# Editing a minibinder against a plant E2 ubiquitin-conjugating enzyme

The target is an E2 ubiquitin-conjugating enzyme from seed plants (Spermatophyta).

Target sequence: MSASSASSRKTLSKIACNRLQKELAEWQVNPPAGFKHKVTDNLQRWVIEVNGAPGTLYADETYNLQVDFPEHYPMEAPQVIFVPPAPLHPHIYSNGHICLDILYDSWSPAMTVSSICISILSMLSSSTVKQRPEDNDRYVKNCRNGRSPKETRWWFHDDKV

Starting binder: MSEREREKYRFARRFLEIMVYLFGDNPDEPEKFKELVREFLEIQREKGGIDLEYFLREARRILGDFPILFEFVEEVLREQ

Structure prediction before any mutation:
Amino acid sequence: MSASSASSRKTLSKIACNRLQKELAEWQVNPPAGFKHKVTDNLQRWVIEVNGAPGTLYADETYNLQVDFPEHYPMEAPQVIFVPPAPLHPHIYSNGHICLDILYDSWSPAMTVSSICISILSMLSSSTVKQRPEDNDRYVKNCRNGRSPKETRWWFHDDKV
Amino acid sequence: MSEREREKYRFARRFLEIMVYLFGDNPDEPEKFKELVREFLEIQREKGGIDLEYFLREARRILGDFPILFEFVEEVLREQ
Repeated sequence: MSASSASSRKTLSKIACNRLQKELAEWQVNPPAGFKHKVTDNLQRWVIEVNGAPGTLYADETYNLQVDFPEHYPMEAPQVIFVPPAPLHPHIYSNGHICLDILYDSWSPAMTVSSICISILSMLSSSTVKQRPEDNDRYVKNCRNGRSPKETRWWFHDDKV
Repeated sequence: MSEREREKYRFARRFLEIMVYLFGDNPDEPEKFKELVREFLEIQREKGGIDLEYFLREARRILGDFPILFEFVEEVLREQ
């Protein structure tokens, strides 16, 4: 009966399993400042507590990231979202989706979960305003109609400067 | 060179770089290393195959500072 919690996802490749095992070991020895990995029973999903950096709009705030790994990680990017409630930020949608190019077109297998986390915290820390993207309601509506972060990432590139 | 051929070359280089990340500081797991090489080659066969001479050349270049790991690649390729 206990196995049912782990069986609902695609099986990770051996390459993905070995990569994640090494990343987890490195995280345990030297966790990036401002982040805490929360242990779960789903090896294909990491939950990471994010603490807003001092001296930023997000100081003393805590959020959670959910990282879902595809079968062929790291050849393919992981899916990374904030667990709602998401931080109020011009590149973070209210459903937790993150408009950051390294999660999509600029993904590289050299990137790790740790480097992703650091980039997201850098994006948060650089903001001078707390607001949603201008297209938030339209974007979130389209996601309920079955679009995923990977399927909708080009919205971010087409009309958002 | 076609975009499909260019993509195959990128996959081989990326895989070998992943192997350096995984084993570069500790080559004491030869069977795990070889198992991953076999998995990569099997995936490539399902996608239309890979030029094994090219793969060997890239492995020699990328694993140049890791001769023990390159020997493991050679052992797997001799099985092919």

All structures and binding outcomes here are computed predictions, not measurements.

## Mutant 1

Problem: With the starting binder as the reference, say whether F to V at position 11 plus F to I at position 15 raises predicted binding.

Solution: It doesn't; it lowers it. In the reference's first helix, F11 rests against target M75 and F15 against target I15. The mutant cannot be placed confidently on the target. Smaller, branched side chains may fill this hydrophobic patch poorly, though either edit could be responsible.

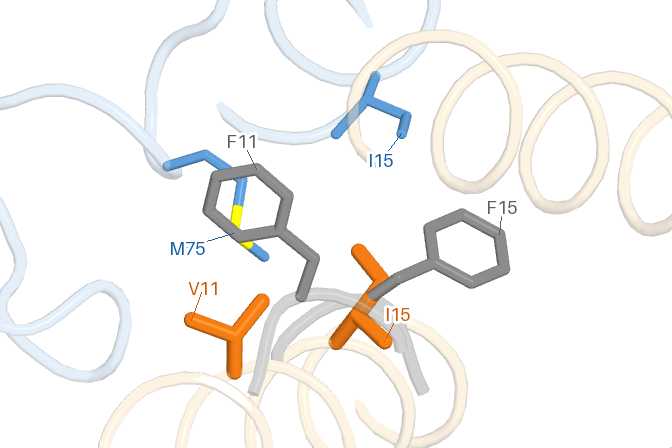
F to V at position 11 and F to I at position 15 near target I15 and M75, with old side chains gray, new ones orange and target residues blue. Throughout, dashed lines are the polar contacts of just the one model drawn; only those that persist from model to model count as bonds in the text.

## Mutant 2

Problem: Is the mutant with E to T at position 39 predicted to bind more tightly than the reference?

Solution: No, far less tightly. Binder E39, in the second helix, touches target S13 and K14 and hydrogen-bonds to the backbone of K14 and I15. With threonine, no reliable binding arrangement emerges. It is probably too short to reach those backbone groups, and it lacks glutamate's charge.

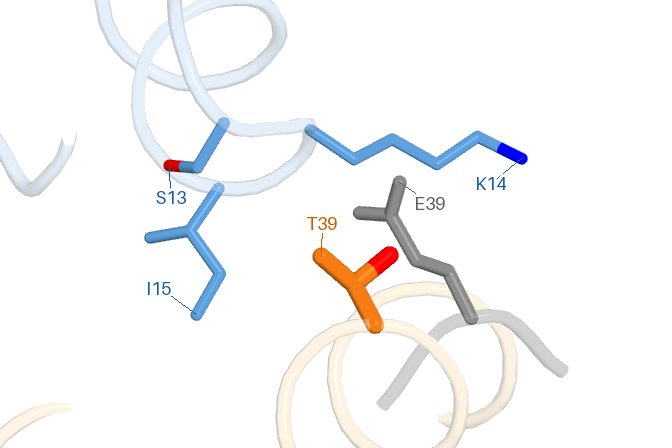
E to T at position 39, with target S13, K14 and I15.

## Mutant 3

Problem: Does R to A at position 14 strengthen the binder's predicted hold on the target?

Solution: Yes, greatly. Alanine keeps arginine's contacts from the first helix to target M75 and P109, although binder D25 loses its salt bridge to target K22. A small nonpolar group plausibly suits this hydrophobic spot better than a long, charged one. This mutant becomes the reference.

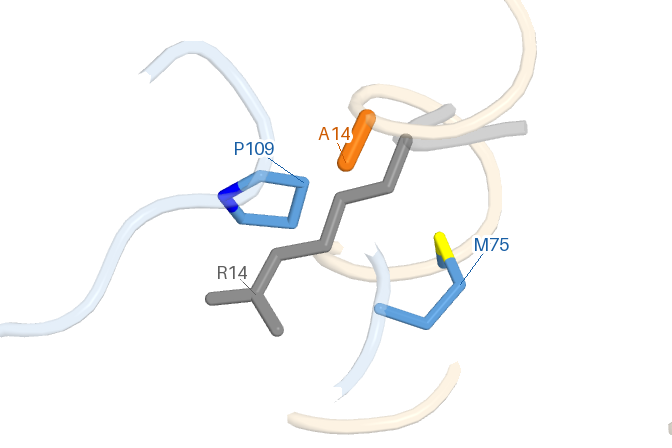
R to A at position 14, with target M75 and P109.

## Mutant 4

Problem: If you tried E to M at position 17, what outcome for predicted binding would you anticipate?

Solution: A large decline. Neither glutamate nor methionine at this first-helix position touches the target consistently, so the contacts do not explain the result. The reference keeps E17.

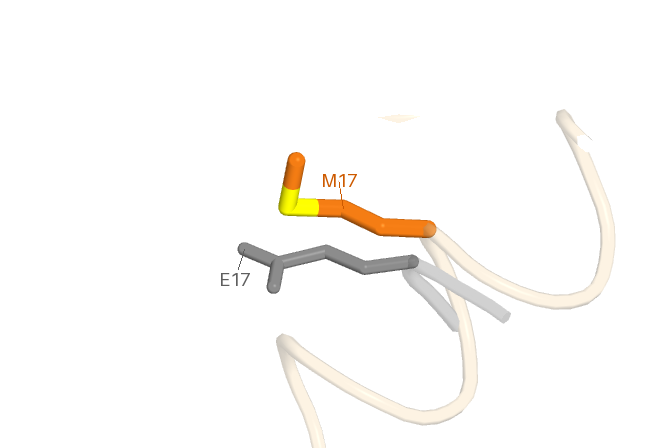
E to M at position 17, with no target residue close enough to be drawn.

## Mutant 5

Problem: Does A to H at position 14 plus K to Y at position 32 weaken the predicted interaction?

Solution: Yes, severely. Binder A14 sits against target M75 and P109, while K32, in the second helix, leans on target N18. The mutant's placement is uncertain. Histidine may crowd the spot where alanine outperforms arginine, but the tyrosine could also be to blame.

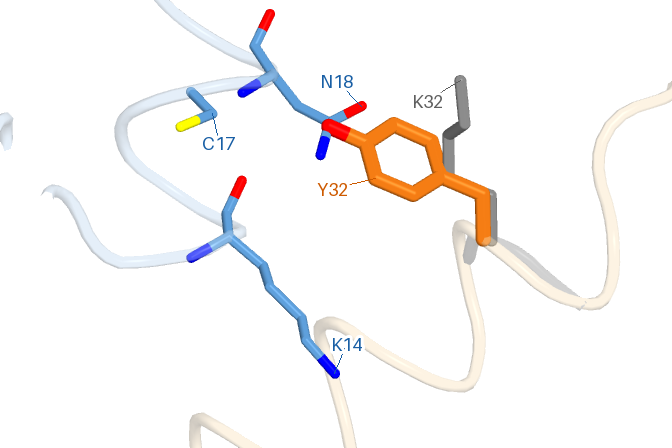
K to Y at position 32, overlaid on the reference's pose, with target K14, C17 and N18.

## Mutant 6

Problem: Is E to N at position 39 likely to harm binding?

Solution: Yes, it is predicted to be very harmful. Binder E39's backbone hydrogen bonds to target K14 and I15 vanish, and the binder settles in a different position, where N39 only grazes target A110, M111 and S115. Asparagine, like threonine, is shorter and neutral, which suggests that this anchor needs glutamate's reach, its charge or both.

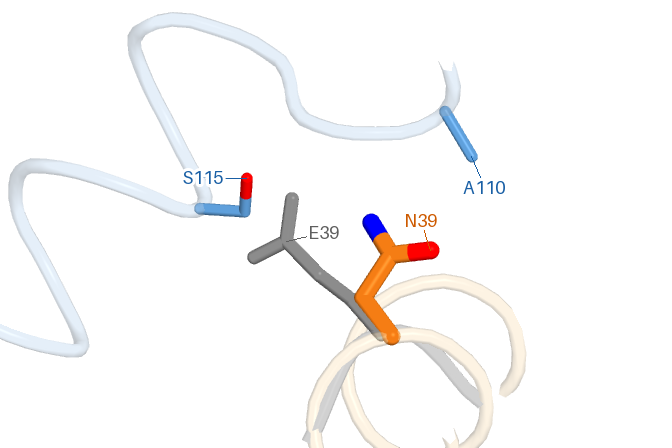
E to N at position 39, with the old binder overlaid on the new pose, near target A110 and S115.

## Mutant 7

Problem: Say whether I to S at position 18 raises predicted binding.

Solution: It does. Serine keeps isoleucine's contact from the first helix to target P74. Elsewhere, binder F11 gains contact with target H72, binder L22 gains a backbone hydrogen bond to target K22, and binder Y21 picks up target T112 while losing its packing against E26. A less bulky, more polar residue may let the helix seat better. This mutant becomes the reference.

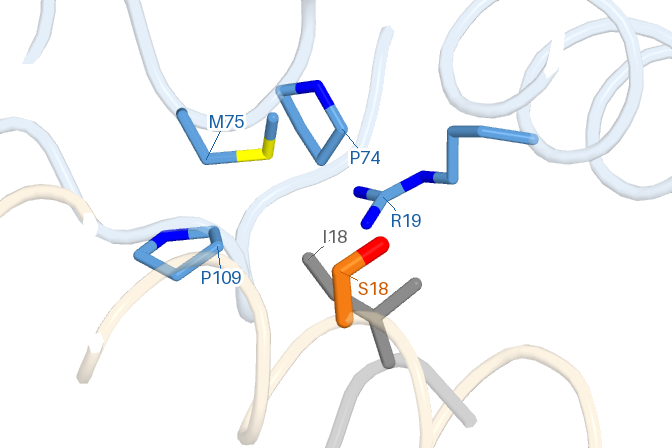
I to S at position 18, with target R19, P74, M75 and P109.

## Mutant 8

Problem: Is the mutant with R to Q at position 10 and L to V at position 36 predicted to bind more tightly than the reference?

Solution: No, much less tightly. Binder R10, in the first helix, hydrogen-bonds to the backbone of target M75, and L36, in the second, nestles against target K14, I15 and N18. The mutant finds no dependable fit. Both replacements are shorter and may fall short of these partners, but their effects cannot be separated.

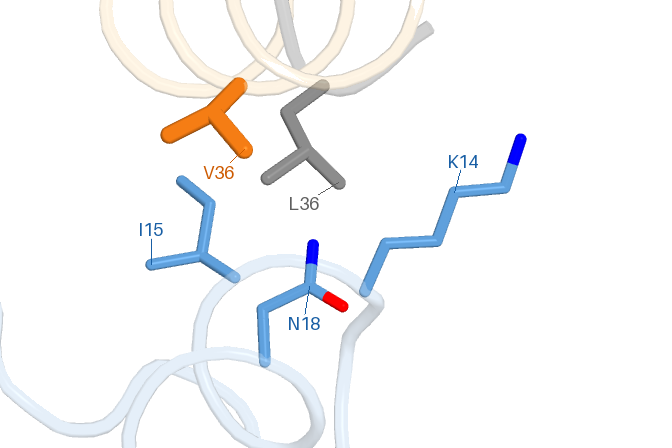
L to V at position 36, with target K14, I15 and N18.

## Mutant 9

Problem: Does F to L at position 15 plus E to R at position 35 strengthen predicted binding?

Solution: No, it gets much weaker. Binder F15 lies against target I15 and M75, and E35, in the second helix, forms a salt bridge with target K14. How the mutant would sit is unclear. Arginine may repel that lysine, and leucine may cover less hydrophobic surface than the ring; either could account for the loss.

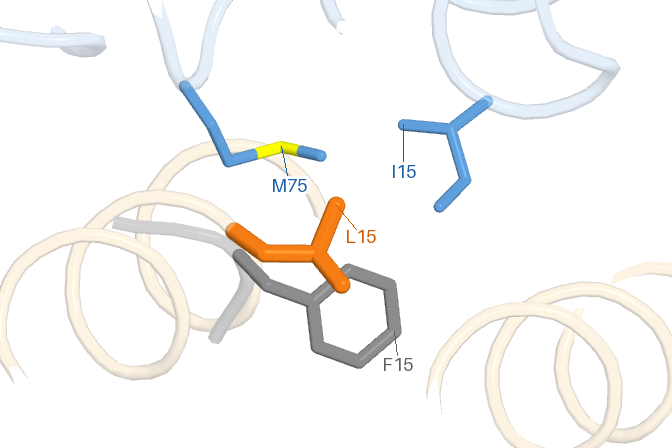
F to L at position 15, overlaid on the reference's pose, with target I15 and M75.

## Mutant 10

Problem: If you tried R to Y at position 10 with D to N at position 25, what would you expect of predicted binding?

Solution: A decline. Binder R10's hydrogen bond to the target M75 backbone gives way to glancing tyrosine contacts with M75, W107, S108 and P109. Binder loop residue D25 pairs with target K22 again in the current reference, whereas neutral N25 has no lasting partner. Binder F11 gains contact with target E76, but that apparently does not offset the lost polar interactions.

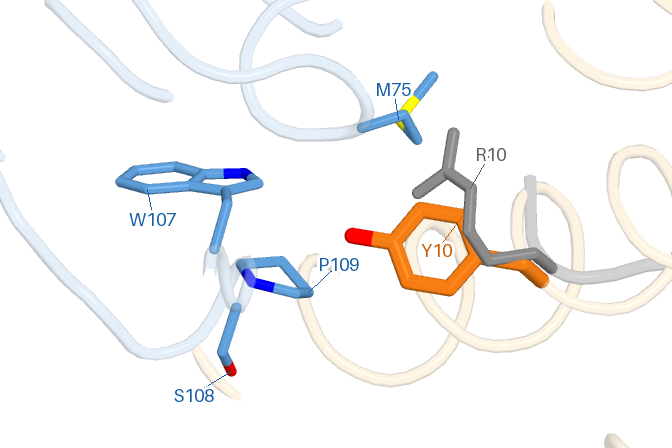
R to Y at position 10, with target M75, W107, S108 and P109.

## Mutant 11

Problem: Does L to E at position 36 weaken the predicted interaction?

Solution: Yes, sharply. Glutamate still touches target I15 and N18 and adds a hydrogen bond to N18, but it loses leucine's contact with K14. Nearby, binder E39 loses its contact with target S13 and its bond to the I15 backbone. A charge in this snug site probably costs more than the new bond returns.

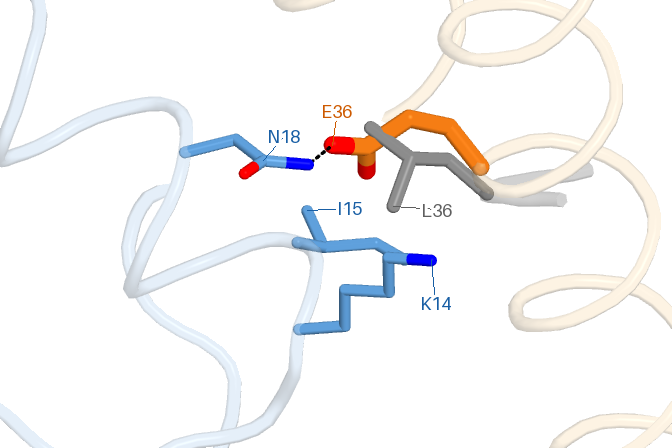
L to E at position 36, with target K14, I15 and N18.

## Mutant 12

Problem: Is F to D at position 11 plus F to N at position 15 likely to harm binding?

Solution: Yes, the predicted harm is large. Binder F11 covers target H72 and M75, and F15 covers target I15 and M75. With both rings gone, no trustworthy complex is predicted. Short polar side chains presumably make poor partners for this largely hydrophobic surface, though neither edit is isolated.

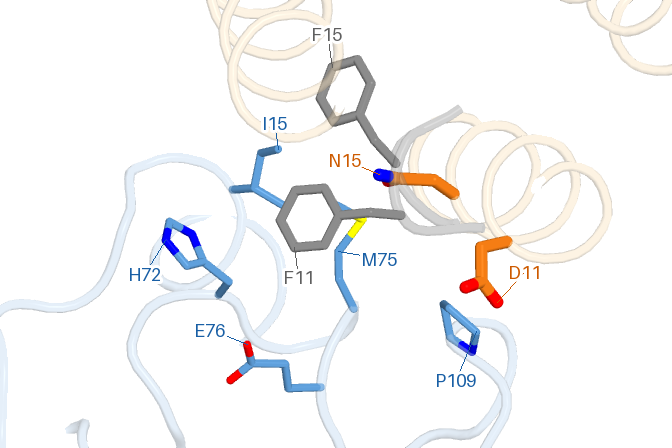
F to D at position 11 and F to N at position 15, with target I15, H72, M75, E76 and P109.

## Mutant 13

Problem: Say whether F to D at position 15, on its own, raises predicted binding.

Solution: It doesn't; it lowers it greatly. Removing binder F15's ring from target I15 and M75 is enough to leave the binder's position in doubt. Aspartate would put a charge against hydrophobic side chains. The losses with isoleucine, leucine and asparagine here also fit a need for a large ring, although each comes with another edit.

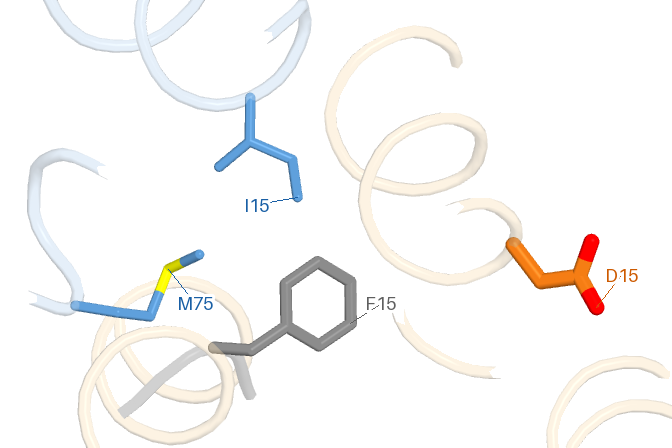
F to D at position 15, overlaid on the reference's pose, with target I15 and M75.

## Mutant 14

Problem: Is the mutant with F to L at position 11 and L to M at position 22 predicted to bind more tightly than the reference?

Solution: No, less tightly. Binder L11 keeps target M75 but loses H72. Binder M22, in the first helix, keeps target N18 and R19 but loses leucine's contact and backbone hydrogen bond with K22. Binder Y21 also loses its backbone bond to K22. Binder S18 gains a hydrogen bond to target R19 and Y21 regains packing against target E26, but these gains seem too small to compensate.

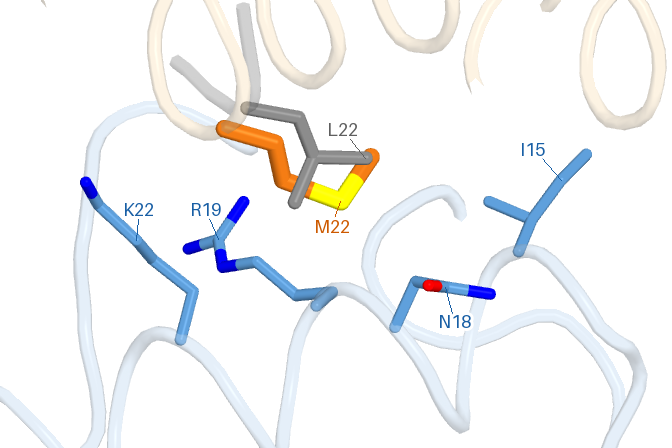
L to M at position 22, with target I15, N18, R19 and K22.

## Mutant 15

Problem: Does S to N at position 18 plus V to I at position 20 strengthen predicted binding?

Solution: Yes, it strengthens it. The asparagine keeps serine's contact with target P74 and adds a hydrogen bond to target R19. Position 20, also in the first helix, has no persistent target contact with either side chain. The new bond is a plausible cause, but the edits are not tested apart. This mutant becomes the reference.

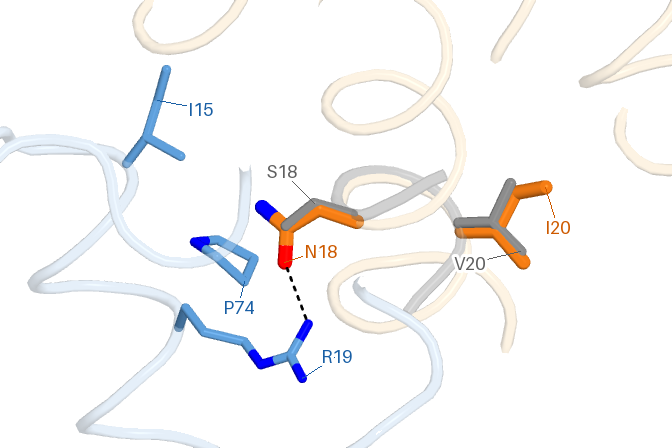
S to N at position 18 and V to I at position 20, with target I15, R19 and P74.

## Mutant 16

Problem: If you tried L to F at position 36, what outcome for predicted binding would you anticipate?

Solution: A decline. Like leucine, phenylalanine touches target K14, I15 and N18. However, binder L22 loses contact with target N18, E35 its packing against target K14, and E39 its contact with target S13, while binder E17 gains a hydrogen bond to target S108. The larger ring may push its neighbors out of place.

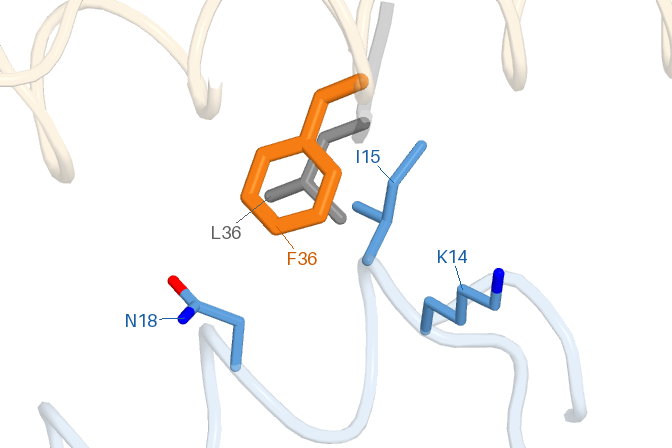
L to F at position 36, with target K14, I15 and N18.

## The final design

The best design overall is mutant 15, with a confidently modelled interface and far better predicted binding than the start. It carries R to A at position 14, I to N at position 18 (by way of serine) and V to I at position 20.

Final binder: MSEREREKYRFARAFLENMIYLFGDNPDEPEKFKELVREFLEIQREKGGIDLEYFLREARRILGDFPILFEFVEEVLREQ

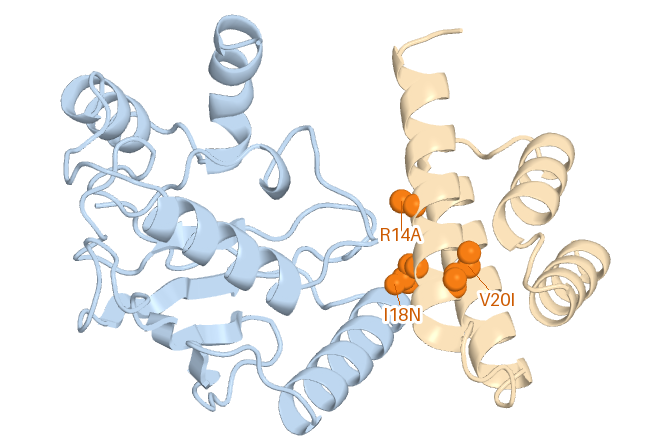
The final complex, with the target pale blue, the binder pale orange and side chains that differ from the start as orange spheres.

## What this target wants

On the binder's first helix, the predictions favor large aromatic residues at positions 11 and 15 against target H72, M75 and I15, and a small alanine at position 14 against M75 and P109. Position 18 does best with a compact polar residue near target P74 and R19. Binder R10 bonds to the target M75 backbone, while Y21 and L22 hold the region around target R19 and K22, though none of these is edited alone.

On the second helix, the predictions favor glutamate at position 39 for the backbone of target K14 and I15, and a medium-sized hydrophobic leucine at position 36. Binder E35 supplies a salt bridge to target K14, and I43 rests against target H72.

The predictions disfavor shorter, neutral residues at binder position 39, charge or extra bulk at 36, long or bulky side chains at 14, and loss of the rings at 11 and 15. They also disfavor methionine at 17, so a position without a steady target contact is not necessarily free to change.